Target, a peptidoglycan-binding protein from an unclassified Streptomyces: MNTGSADRNTIGLGSTGPEVEDLQQRLGQLYLYLGSADGIFTRDVQVALSRFQKARNIPEELGTYGPMTRGALVAETDSSDRDSYAQAAPRGRNR

Starting design, an 89-residue minibinder: SEAEERRMLEEANEQLDYLIERLHEAAKRARDTPRHRRMMREIKRVLQRARNTHDELERNPFDPRRFEELMRLIRELERLINEFERAVA

In silico complex, binder last:
């Protein structure tokens, strides 16, 4: 579990790692991010995150993945790929 | 005017956000069928193009032709989502 006091772990443009990958997967489930979940927080991820924050009226800095944003996003999504249409990569769907 | 151009882009963005929310709700009801997968693939393709077009419009001086393309993509996206919503109802 992360500490609660250091904001050096704030996820935003330029961030990388498994938490970014999880963020990308969750934004993909909502069709807000359509790129690869490669763990790289690009501008496309930033735009998608901002769209989510605006749509849910989250009072945090747009384009950064803060605790209120994380809470809202996690509440609406799963880390597993149980929603086959939301996660339909072009890979065996015709079979 | 540049204020109106900014409002036009914001309105288009709001339409995209609304359509994405509708897509998400419909996708919860979808089944894993070839038809639903095909519809979703086409929706994602059009959505990606609309997003790319909107992003280009935001980054550059306003181009009315590119804005017209964005609005065509939004209309096509709405049509596809309407069909998808009916298919999963």
């Amino acid at each position: 579990m992360n500490t609660g006091s250091a904001d050096r772990n704030t996820i935003g443009l330029g961030s990388t790692g498994p938490e970014v990958e999880d963020l990308q997967q969750r934004l993909g489930q909502l069709y807000l991010y359509l790129g690869s979940a490669d763990g790289i927080f690009t501008r496309d991820v930033q735009v998608a995150l901002s769209r989510f924050q605006k749509a849910r009226n989250i009072p945090e800095e747009l384009g950064t993945y803060g605790p209120m944003t994380r809470g809202a996003l996690v509440a609406e999504t799963d880390s597993s790929d149980r929603d086959s249409y939301a996660q339909a990569a072009p890979r065996g769907r015709n079979r | 005017s540049e204020a109106e151009e900014r409002r036009m882009l914001e309105e288009a963005n709001e339409q995209l956000d609304y359509l994405i929310e509708r897509l998400h709700e419909a996708a919860k009801r979808a089944r894993d069928t070839p038809r639903h997968r095909r519809m979703m693939r086409e929706i994602k393709r059009v959505l990606q193009r609309a997003r790319n077009t909107h992003d280009e419009l935001e980054r550059n001086p306003f181009d009315p032709r590119r804005f017209e393309e964005l609005m065509r993509l939004i209309r096509e996206l709405e049509r596809l989502i309407n069909e998808f919503e009916r298919a999963v109802a």

The site centred on a target loop carrying Tyr31, Leu32 and Leu34, beside a helical surface bearing Arg43, Asp44, Val47 and Arg51. The binder's first two helices surrounded target Tyr31 with Ile20, Leu23, His24, Ala27, Met40 and Lys44, while binder Asn13 and Asp17 engaged target Arg51. All structures and binding effects described here were computed, not measured. Each mutant was built on the best design so far, called the baseline.

Versus the starting baseline, R37V + Q48K was predicted to bind worse. In helix 2, binder Arg37 had rested against target Tyr85, and binder Gln48 against target Leu34. The mutant could not be placed reliably on the target, so its contacts were unknown, and neither change could be blamed alone.

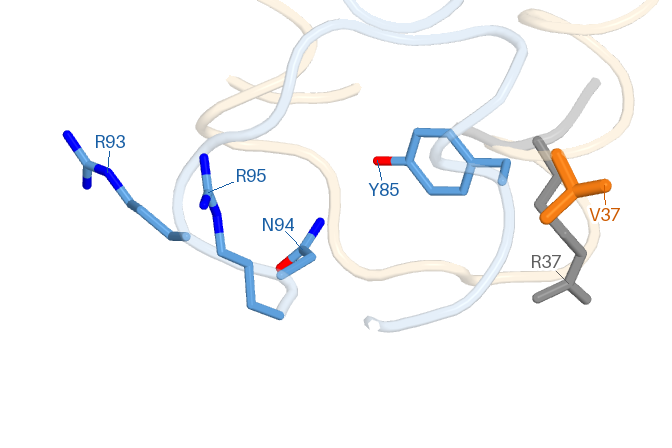
R37V near target Tyr85, with the old side chain gray, the new one orange and target residues blue. The close-ups each come from a single predicted structure, whose polar contacts are dashed; the description keeps to bonds found in a majority of the models.

Against the baseline, P34S + R51I was predicted to win on binding by a wide margin, and both changes were kept. In helix 2, binder Arg51 had hydrogen-bonded to the backbone of target Tyr31 and Leu32, but sat near the target's own positive Arg51. Isoleucine only grazed those residues and target Val47. The binder shifted, bringing its Leu16 onto target Arg51, its Leu47 onto target Tyr31, and its Gln48 into a hydrogen bond with the backbone of target Leu34. Relief of repulsion was a plausible cause, though P34S, with no stable contact before or after, was not tested separately.

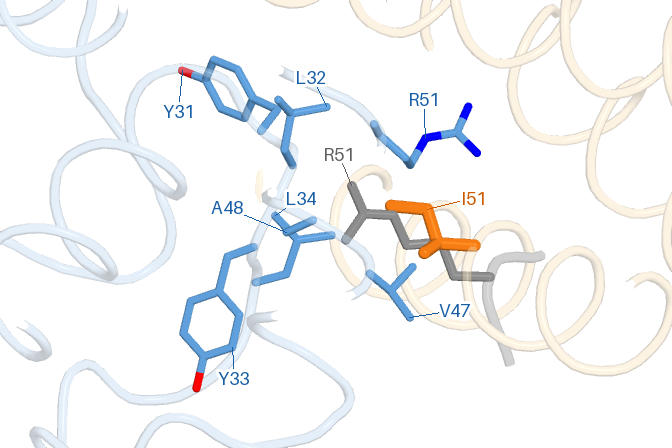
R51I among target Tyr31, Leu32, Val47 and Arg51.

The modelled interaction of the I51L mutant lost strength against the new baseline. Leucine settled against target Arg51 in place of isoleucine's several light contacts, and binder Leu47 left target Tyr31. The two side chains are equal in size and both nonpolar, which suggested that branching mattered here.

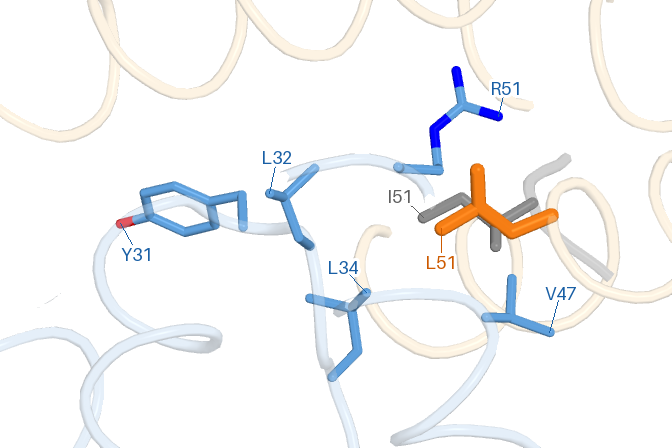
I51L beside target Leu32, Val47 and Arg51.

The predicted effect of K44M was strongly unfavorable for binding. Binder Lys44, in helix 2, had lain against target Tyr31 and Leu34. Methionine kept only Leu34, and binder Gln48 lost its hydrogen bond. A more hydrophobic side chain thus brought no benefit, even beside a hydrophobic loop.

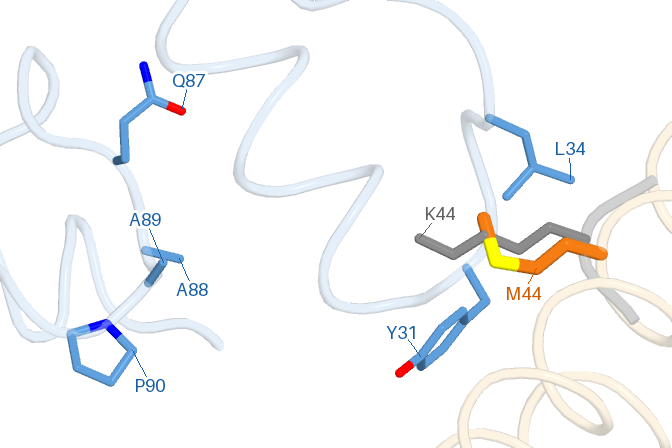
K44M beside target Tyr31 and Leu34.

For I20V + A27I, the computed verdict was a large loss. In helix 1, binder Ile20 had contacted target Leu32, and binder Ala27 target Tyr31. No dependable complex emerged for the mutant. Shortening one side chain may have left a gap, or enlarging the other may have crowded the tyrosine, but the two effects were not separated.

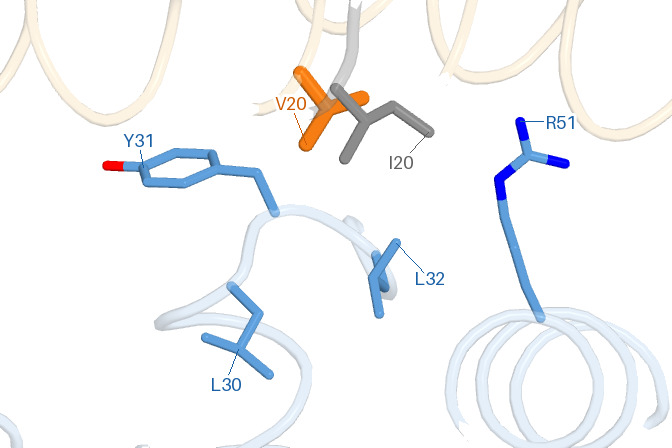
I20V near target Leu30, Tyr31 and Leu32.

Versus the baseline, I51E was expected to bind far worse. Glutamate replaced isoleucine's light contacts with a salt bridge to target Arg51, but binder Leu47 lost target Tyr31 and binder Gln48 lost its hydrogen bond. The ion pair perhaps failed to repay the cost of drawing a charge out of water beside nonpolar residues.

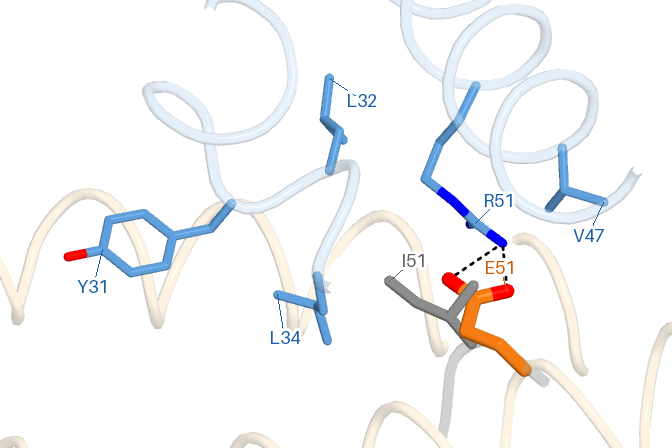
I51E beside target Leu32, Val47 and Arg51.

Against the baseline, L23A lost on predicted binding. This helix 1 position still touched target Tyr31, and binder His24 gained a hydrogen bond to the backbone of target Gln29. Alanine's single methyl group presumably covered the aromatic ring less well than leucine had.

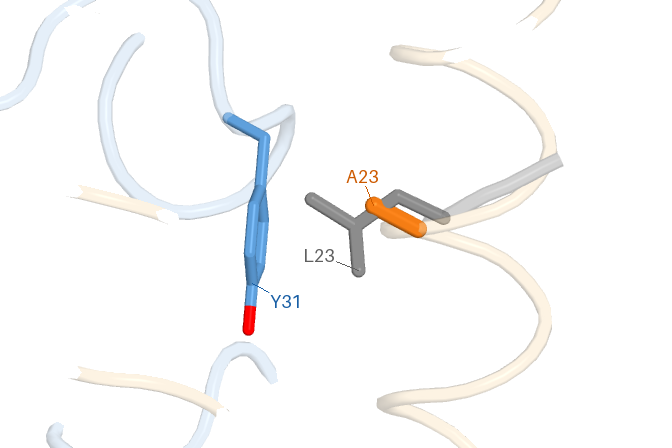
L23A next to target Tyr31.

The modelled interaction of the R59Q mutant kept roughly the strength of the baseline, and the change was not retained. Binder Arg59, in helix 2, had pressed against target Arg43 despite their shared positive charge. Glutamine only brushed it, and binder Gln48 lost its hydrogen bond. Reduced repulsion and reduced contact may have cancelled.

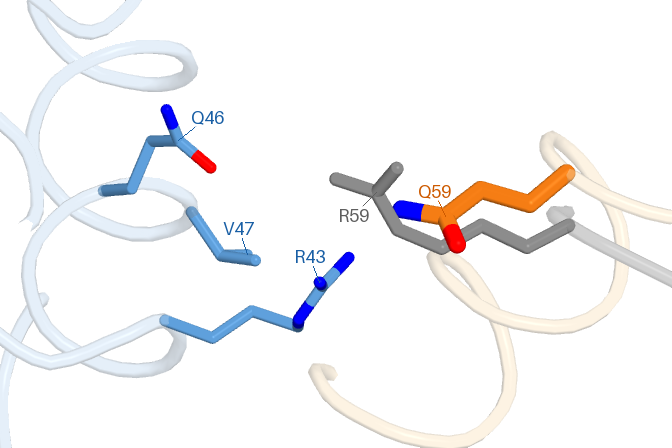
R59Q near target Arg43, Gln46 and Val47.

The predicted effect of K44E was about neutral for binding, so lysine stayed. Glutamate kept target Leu34 but not Tyr31. The binder shifted, its Leu47 left target Tyr31, and its Gln48 lost the hydrogen bond. Methionine had shed similar contacts and fared far worse, so contacts did not explain the difference. This position may prefer a water-friendly tip of either charge.

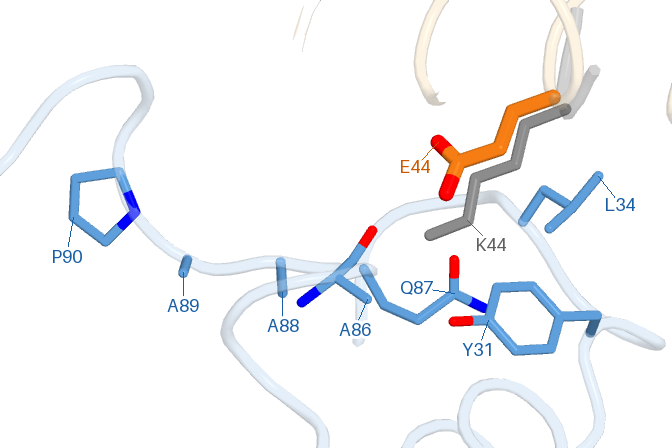
K44E beside target Tyr31 and Leu34.

For N52D, the computed verdict was a large gain, and the mutant became the baseline. Binder Asn52, in helix 2, had made slight contact with target Asp44. Aspartate put a negative charge near that acidic residue, and binder Gln48 lost its hydrogen bond. Both would ordinarily be costs, leaving the gain unexplained by contacts. Longer-range attraction to target Arg43 and Arg51 was one possibility.

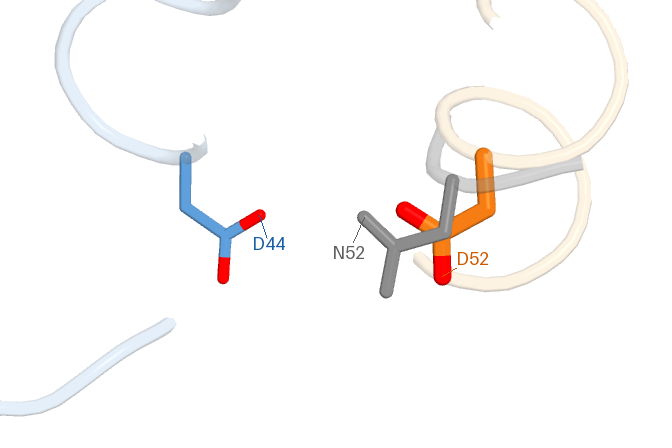
N52D next to target Asp44.

Versus this baseline, A30F + M40P was predicted to bind far worse. Binder Ala30, in a loop, had touched target Tyr85, and binder Met40, in helix 2, had leaned on target Tyr31. Neither replacement held a stable contact, and binder Lys44 also came off Tyr31. Proline lacks the backbone hydrogen that helps hold a helix together and may have distorted helix 2, though the two changes were not tested apart.

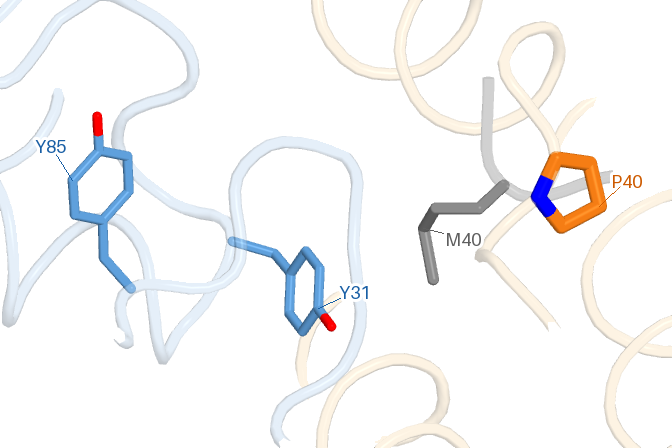
M40P near target Tyr31 and Tyr85.

Against the baseline, I51R lost heavily on predicted binding. Where isoleucine had skimmed target Leu32 and Val47, the restored arginine hydrogen-bonded to the Leu32 backbone but again met target Arg51. Binder Glu58 also lost a salt bridge to target Lys54. With binder Ser34 still present, this reversal supported R51I as the main source of the earlier paired gain.

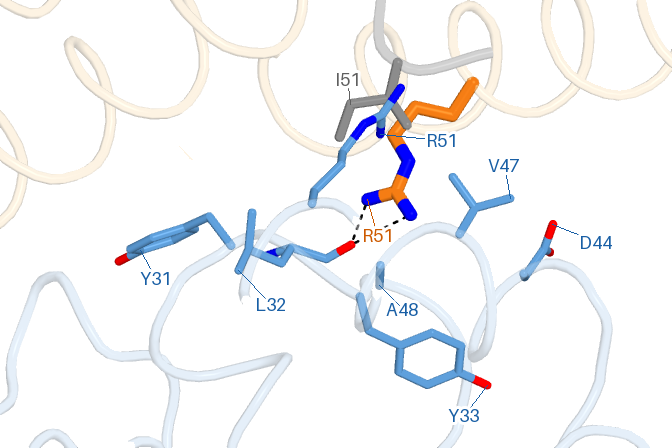
I51R among target Leu32, Val47 and Arg51.

The modelled interaction of the D17T mutant gained strength over the baseline, and the change was kept. In helix 1, binder Asp17 had formed a salt bridge with target Arg51. Threonine lay against that arginine instead, and binder Glu21 gained a salt bridge to target Arg56. A small neutral side chain may have been easier to bury, with the new ion pair making up for the old one.

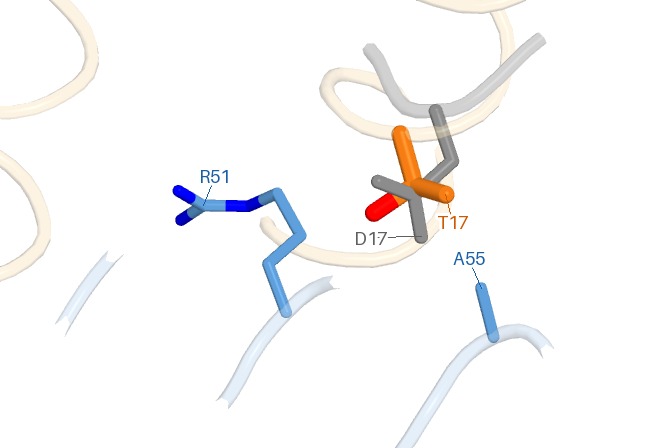
D17T beside target Arg51 and Ala55.

The predicted effect of L16M was about neutral for binding against the new baseline, so leucine stayed. Although the binder shifted, both side chains made only glancing contact with target Arg51, which suggested that this helix 1 position contributed little directly.

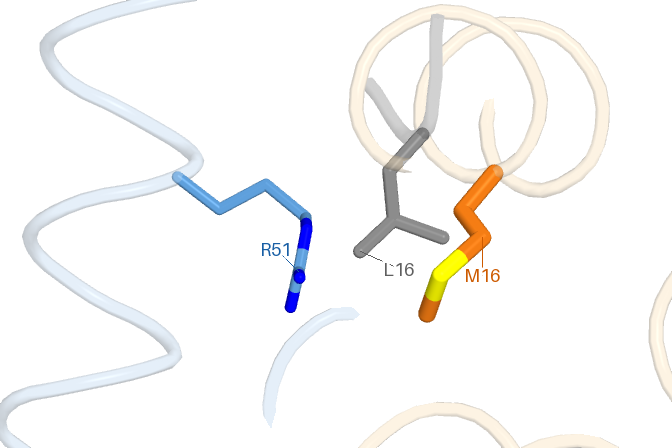
L16M next to target Arg51.

For I51R + D52N, the computed verdict was a large loss. The pair restored two starting residues in helix 2, where binder Ile51 had lightly touched target Leu32, Val47 and Arg51, and binder Asp52 had sat near target Asp44. The mutant's placement was too uncertain to assign contacts, but the loss agreed with the earlier single changes at both positions.

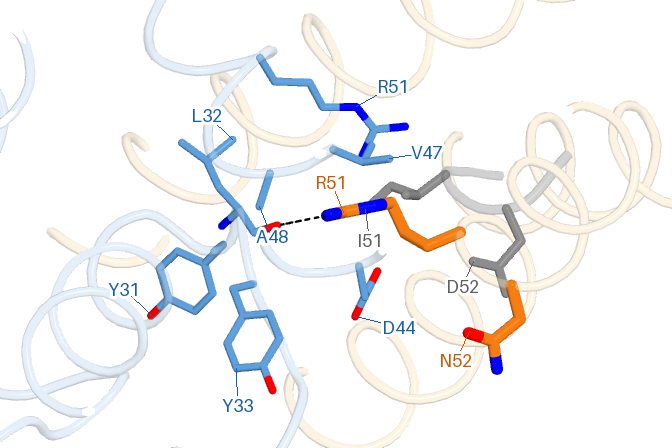
I51R + D52N near target Leu32, Asp44, Val47 and Arg51.

Versus the baseline, L23K was expected to bind far worse. Binder Leu23 had rested on target Tyr31, and with lysine there no reliable complex was found. Together with L23A, this suggested that the position needed nonpolar bulk, whether to cover the ring or to support the binder's own fold.

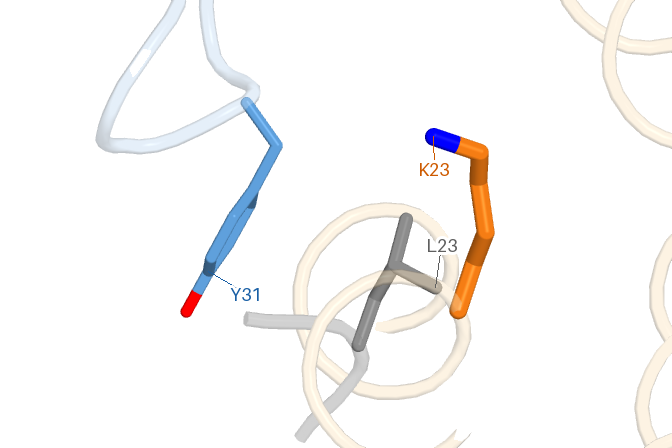
L23K next to target Tyr31.

The best design carried P34S + R51I + N52D + D17T, had a confidently modelled interface, and was predicted to bind far better than the start: SEAEERRMLEEANEQLTYLIERLHEAAKRARDTSRHRRMMREIKRVLQRAIDTHDELERNPFDPRRFEELMRLIRELERLINEFERAVA

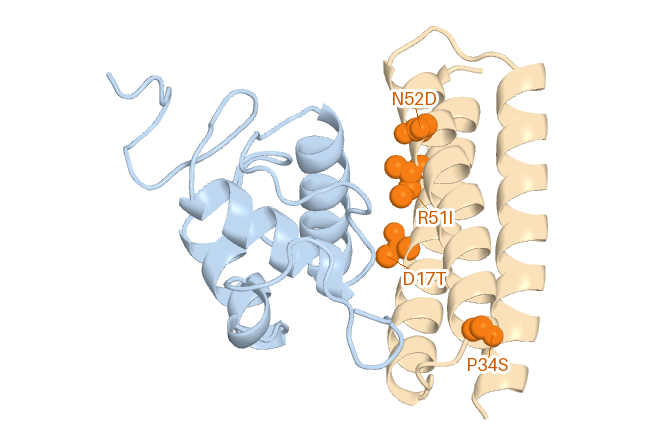
The final complex, with the target pale blue, the binder pale orange and side chains that differ from the start as orange spheres.

The predictions favored a binder that enclosed target Tyr31, Leu32 and Leu34 with Ile20, Leu23, His24, Ala27, Met40, Lys44 and Leu47. Binder position 23 did best with a bulky nonpolar side chain, and position 44 with a long, charged one of either sign. Facing target Arg51, the preference was for neutral, beta-branched residues, isoleucine at binder position 51 and threonine at 17, alongside a hydrogen bond from binder Asn13. Aspartate was favored at binder position 52 for reasons the contacts did not reveal. Binder Glu21, Asp55 and Glu58 completed the modelled interface with salt bridges to target Arg56, Arg43 and Lys54, respectively, though none was varied.

On the binder, the predictions argued against either charge or even leucine at position 51, alanine or lysine at 23, and methionine at 44. They also disfavored R37V + Q48K, I20V + A27I and A30F + M40P, each judged only as a pair.